We start with a 93-residue minibinder that lies against the helices of its target, the small subunit of exodeoxyribonuclease 7 from the Terrabacteria group.

Target sequence: MENKNFEQLLNELAKIVKDLESGNLSLEESVNKYKEGISLSIECKKRLEQAREVVVTKMTETSEEKFN

Starting design: SVFPANFDQMSPEEQKYVIAKDMIDKLERELNRQLGKDIKKLLEAVKRGDTDELTPDKIEAIKDELRDFIKNPDSSPEGVKDAKELMKELDKL

Here is the predicted structure of the unmutated complex.
Amino acid sequence: MENKNFEQLLNELAKIVKDLESGNLSLEESVNKYKEGISLSIECKKRLEQAREVVVTKMTETSEEKFN
Amino acid sequence: SVFPANFDQMSPEEQKYVIAKDMIDKLERELNRQLGKDIKKLLEAVKRGDTDELTPDKIEAIKDELRDFIKNPDSSPEGVKDAKELMKELDKL
Repeated sequence: MENKNFEQLLNELAKIVKDLESGNLSLEESVNKYKEGISLSIECKKRLEQAREVVVTKMTETSEEKFN
Repeated sequence: SVFPANFDQMSPEEQKYVIAKDMIDKLERELNRQLGKDIKKLLEAVKRGDTDELTPDKIEAIKDELRDFIKNPDSSPEGVKDAKELMKELDKL
């Protein structure tokens, strides 16, 4: 089973920021990297929210009676 | 960049969420800041007459991105000024 871990996605986002910092990109290239970075950011936020939802569920199960 | 007032009262798992979200938000702001620097660089090039690579199609694509940049609340006032100036200069081409 392949799992893309959250840390790998976050590292990819950070690398895009570094690529933009290099100053070697045209504006067209910078816009493309920016859009890629925004797409990665959206994915990172989705995975982070999914992980948060699992944690909240576990806390409810351990501190309160189960609903079912 | 500012953590919630109740951060120290959160579980370790919720604290990790808050830290990670803050880091992603900082990276997003940094992406936008770097784009603003490249906008300024192109503006300076256009003012110098370095426009050989700017086809009509590229000009329209750049204008679309400048409009998005101007609307973005993370864009600095200086960056917005540069983006508006660049749009004005591109209209002359």

The binder's first helix supplies most of the interface. Toward one end, its Tyr17 and Ile24 rest on a target surface that includes Phe6, Cys44 and Leu48. In the middle, its Leu27 and Leu31 meet the target's Val17, and farther along its Leu35 covers the target's Ser30, Val31 and Tyr34. The second helix runs alongside, reaching the target's Leu27, Glu28, Val31 and Lys35.

Every structure and effect on binding here is a prediction, presumably a sensible one, and none is measured. Each round makes substitutions in the best design so far, which we call the template.

## Round 1

With E14R/K21G/L31A, predicted affinity decreases sharply, and the variant has no reliable placement on the target. Of the replaced residues, only Leu31 has substantial contacts, against the target's Ile16, Val17, Tyr34 and Gly37. Alanine probably leaves a hollow there, although glycine may also weaken the binder's helix.

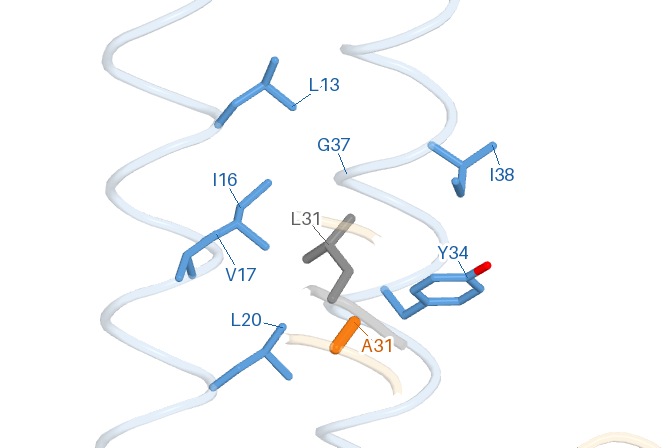
L31A, with the old side chain in gray, the new one in orange, and target residues including Val17, Tyr34 and Gly37 in blue. Only one of the repeated predictions is pictured each time, with dashes for its possible hydrogen bonds; the discussion ignores those that don't recur across predictions.

## Round 2

Y17R/E28Y/K41S is a poorer predicted binder, with an uncertain pose. In the template, Tyr17 lies on the target's Leu48 and Arg52, Glu28 bonds with its Ser41 and Lys45, and Lys41 reaches its Gly23 backbone. Disturbing any of these could contribute.

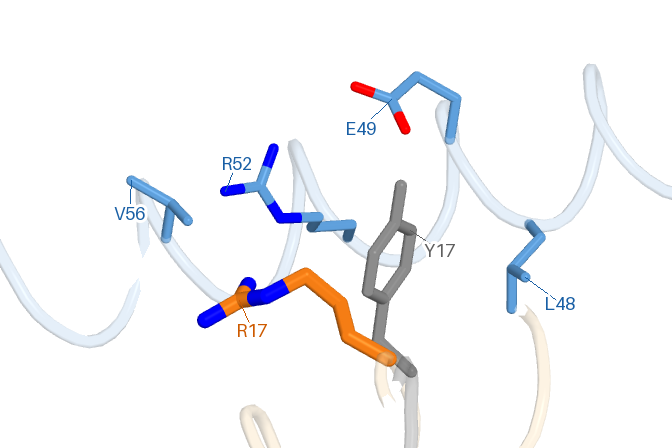
Y17R, overlaid on the template's pose, near target Leu48, Glu49 and Arg52.

## Round 3

I24K is computed to be unfavorable, and no dependable complex emerges. The binder's Ile24 nestles among the target's Phe6, Ser41, Cys44 and Lys45. Lysine would presumably put a positive charge in a largely nonpolar spot, next to another positive charge.

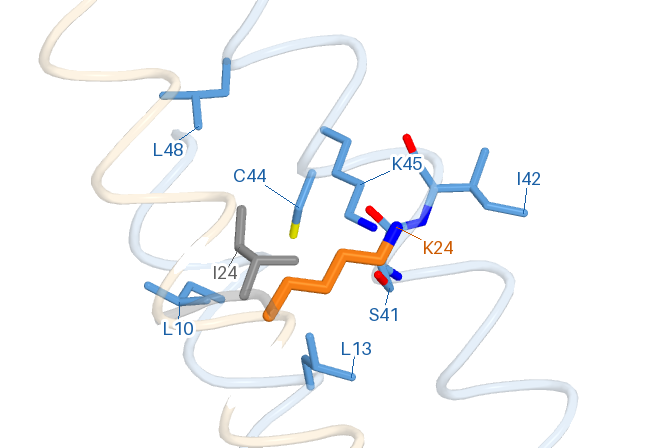
I24K, overlaid on the template's pose, among target Ser41, Cys44 and Lys45.

## Round 4

K41T leaves predicted affinity about the same. The binder's Lys41 donates a hydrogen bond to the backbone of target Gly23, while threonine makes no lasting contact, so that bond appears dispensable. The template keeps its lysine.

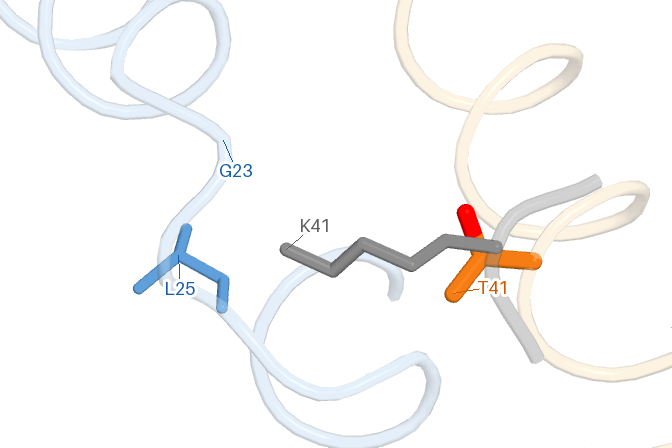
K41T beside target Gly23 and Leu25.

## Round 5

S11M/L31N/L35Y is far inferior by the score, and its position on the target is unresolved. The template's Ser11 touches target Met59, and both leucines lean on target Tyr34. Polar asparagine may be costly to bury and tyrosine may be too bulky, but we cannot separate the effects.

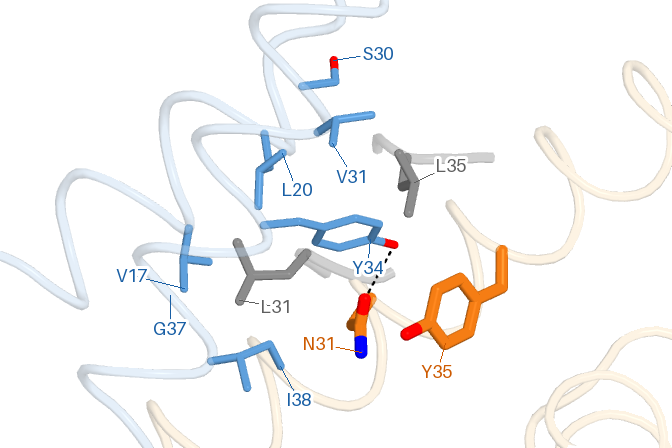
L31N and L35Y with target Val17, Val31 and Tyr34.

## Round 6

M23L gives a much poorer predicted binder, without a trustworthy pose. The binder's Met23 rests on target Leu10. Leucine is similarly hydrophobic, so this contact does not explain such a large drop.

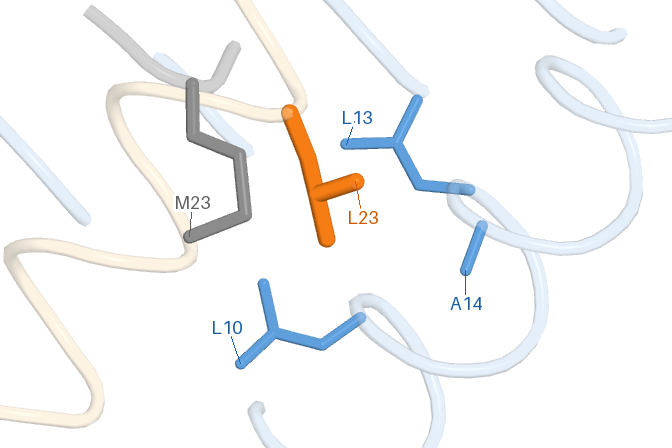
M23L near target Leu10, Leu13 and Ala14.

## Round 7

With L35M, predicted affinity increases, and we have a new template. Methionine keeps leucine's contact with target Tyr34 but leaves Ser30 and Val31. Nearby, the binder's Asn32 gains a hydrogen bond to that tyrosine, and its Leu31 trades target Ile16 for Ile38. The flexible side chain may let the helix settle differently, even though the binder's Asp25 loses its salt bridge to target Lys45.

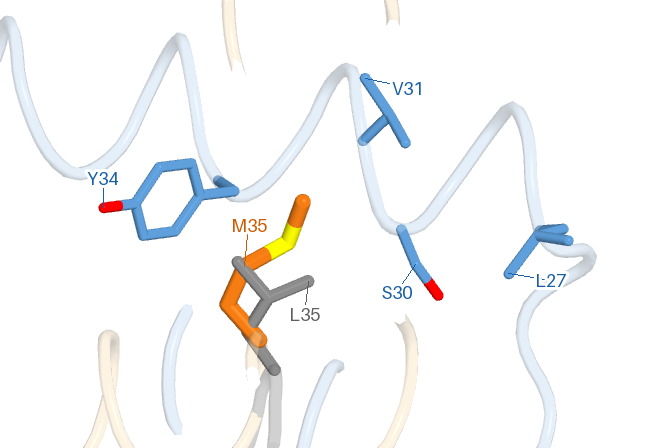
L35M with target Ser30, Val31 and Tyr34.

## Round 8

I24W is computed to be strongly unfavorable, leaving no convincing bound arrangement. The space that isoleucine fills between the target's Phe6, Cys44 and Lys45 is probably too tight for tryptophan. Taken with I24K, this suggests that both size and polarity matter here.

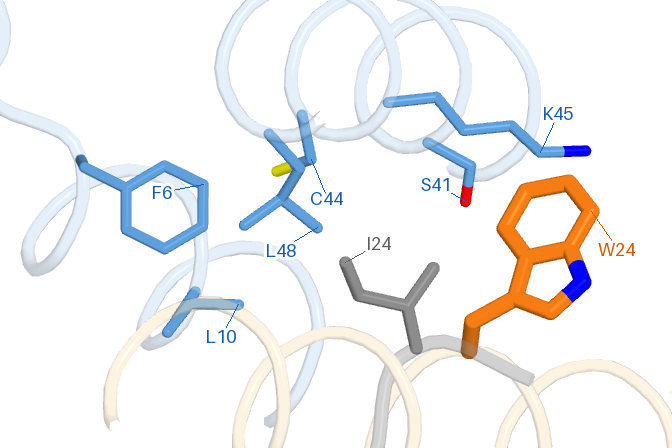
I24W among target Phe6, Cys44, Lys45 and Leu48.

## Round 9

D38W is superior by the score and is carried forward. Where aspartate makes a hydrogen bond to target Ser30, tryptophan spreads across the target's Leu27, Ser30 and Val31. This mostly nonpolar patch seems to suit a broad ring better than a small charged group.

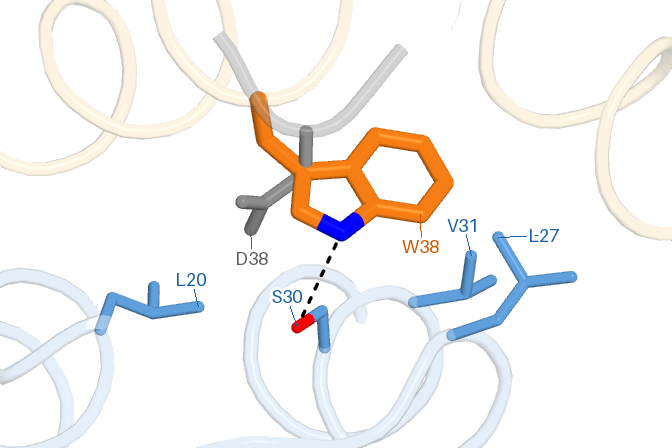
D38W against target Leu27, Ser30 and Val31.

## Round 10

M23L/I24V/E65D is computed to be roughly neutral, so the template stays. The binder's Leu23 still meets target Leu10, and its Asp65 still meets target Lys35. Valine keeps isoleucine's partners and adds target Leu48. Notice that M23L, so costly alone in round 6, is tolerated here, perhaps because of the smaller neighbor or the changed template.

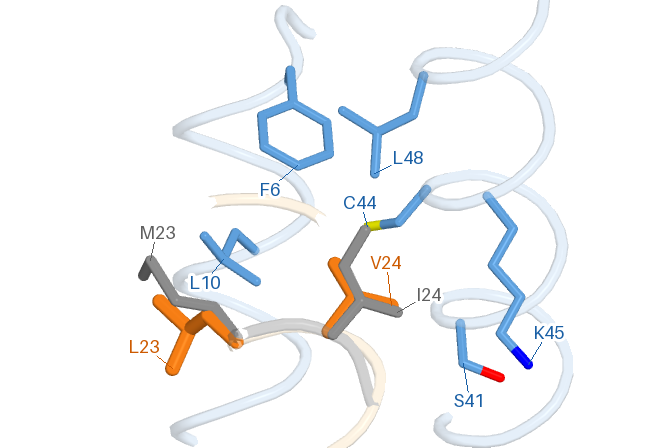
I24V and M23L with target Phe6, Leu10, Cys44 and Leu48.

## Round 11

M35L restores the original leucine, and predicted affinity decreases. Leucine still touches target Tyr34 and even adds a backbone hydrogen bond to it, with further contacts appearing elsewhere. The contacts therefore do not account for the decline. We keep methionine.

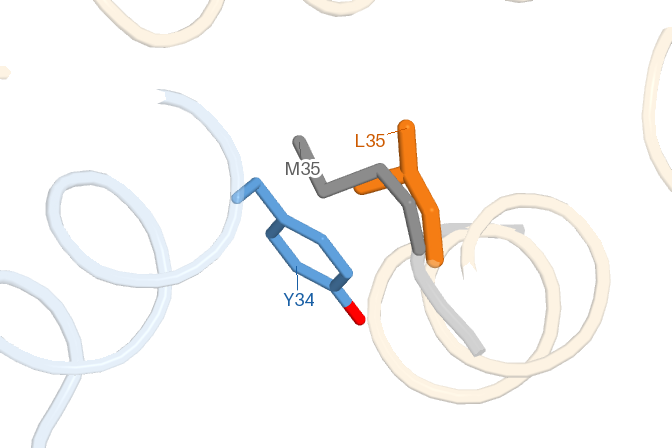
M35L beside target Tyr34.

## Round 12

E65L makes a better predicted binder and joins the template. On the second helix, glutamate lies against target Lys35, whereas leucine turns to the target's Val31 and Tyr34. It plausibly extends the hydrophobic cluster around the binder's Met35 and Trp38.

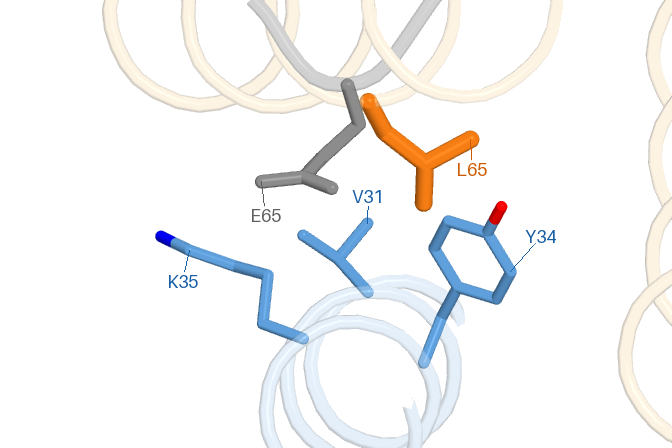
E65L with target Val31, Tyr34 and Lys35.

## Round 13

A20D/E30R/K58L is computed to be favorable, and all three substitutions are carried forward. The binder's Glu30 sits near a like charge, target Glu21, and arginine replaces that repulsion with a salt bridge while staying on target Val17. Leucine at binder position 58 keeps target Leu27 and adds Glu28 and Val31. Aspartate at binder position 20 retains target Phe6 but loses Leu48. The charge pairing and added packing are both plausible causes, though neither is tested alone.

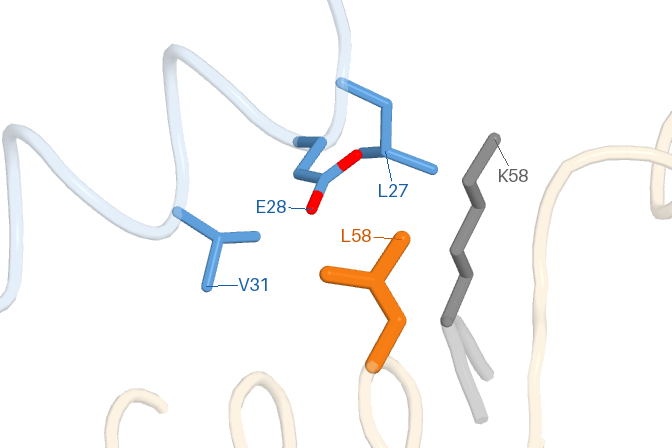
K58L with target Leu27, Glu28 and Val31.

## Round 14

M35L comes up again, and this time predicted affinity is essentially unchanged. Either side chain lies against target Tyr34. Methionine stays, but its advantage evidently depends on the surroundings, possibly mattering less with leucines now at binder positions 58 and 65.

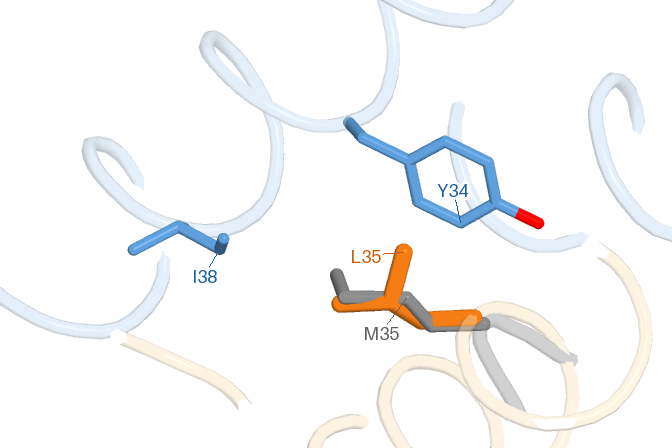
M35L near target Tyr34 and Ile38.

## Round 15

L31I is on a par with the template by the score and is not adopted. Isoleucine holds on to the target's Val17, Tyr34 and Gly37 while giving up Ile38. A hydrophobic side chain of the same size apparently fills the site well enough.

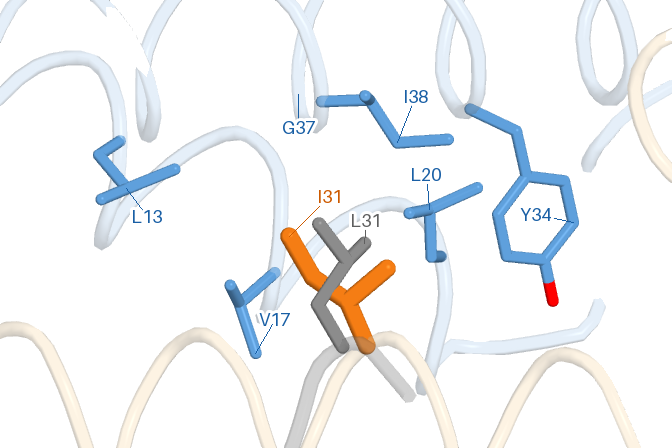
L31I among target Val17, Tyr34, Gly37 and Ile38.

## Round 16

E13N/E28K/E53K is a comparable predicted binder, and the template is unchanged. The binder's Asn13 makes firmer contact with target Val55, while its Lys53 only grazes target Leu27. Its Lys28 still touches target Ser41 but loses glutamate's hydrogen bond there and the salt bridge to target Lys45. Those polar bonds may be worth little, or new hydrogen bonds from the binder's Tyr17 to target Glu49 and Arg52 may compensate.

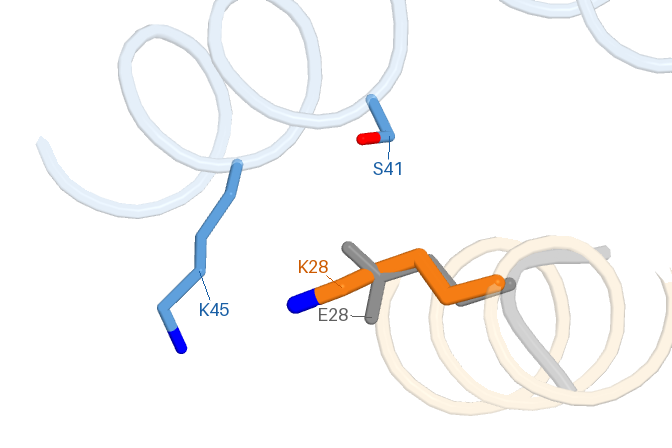
E28K beside target Ser41 and Lys45.

## Round 17

With A61D, predicted affinity holds about steady, so alanine remains. Alanine only brushes the target's Val31 and Lys35, while aspartate lies against both and forms a salt bridge with the lysine. The cost of stripping water from the charges may cancel that gain.

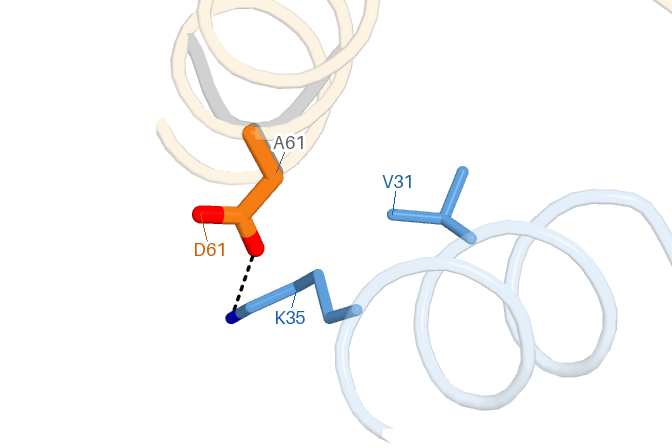
A61D with target Val31 and Lys35.

## What the target wants

The best design overall is the template from round 13. It carries A20D/E30R/L35M/D38W/K58L/E65L and is a far better predicted binder than the start, with a confidently modelled interface.

Final design: SVFPANFDQMSPEEQKYVIDKDMIDKLERRLNRQMGKWIKKLLEAVKRGDTDELTPDLIEAIKDLLRDFIKNPDSSPEGVKDAKELMKELDKL

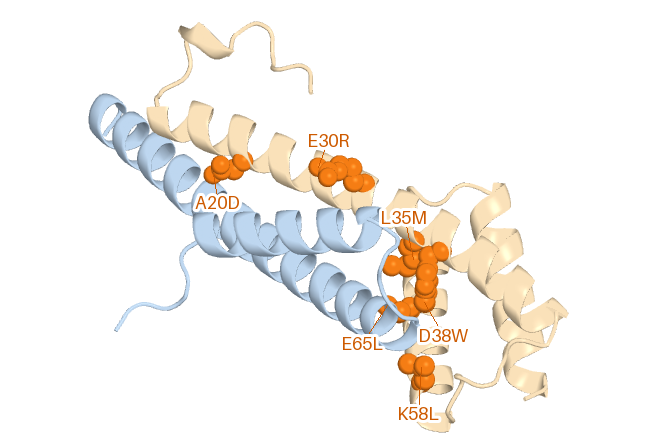
The whole final complex, with the target in pale blue, the binder in pale orange, and the side chains that differ from the start as orange spheres.

Above all, the predictions favor hydrophobic cover over the target's Leu27, Val31 and Tyr34. On the binder, tryptophan at 38 and leucine at 65 each improve on an acidic residue, and methionine at 35 matches or beats leucine, depending on the background. Leucine at 58 fits this pattern, and arginine at 30 complements target Glu21, although these two are supported only as a group with aspartate at 20.

Along the rest of the first helix, the predictions favor moderately sized aliphatic side chains: isoleucine at binder position 24, with valine tolerated in one combination, and leucine or isoleucine at 31. Methionine is the safer choice at 23, and the binder's Tyr17 and Leu27 remain part of the modelled interface.

They argue against lysine or tryptophan at binder position 24 and, from combined substitutions only, against small or polar residues at 31. Individual polar bonds seem less decisive, since losing one at binder position 41 or adding one at 61 leaves predicted affinity about where it was.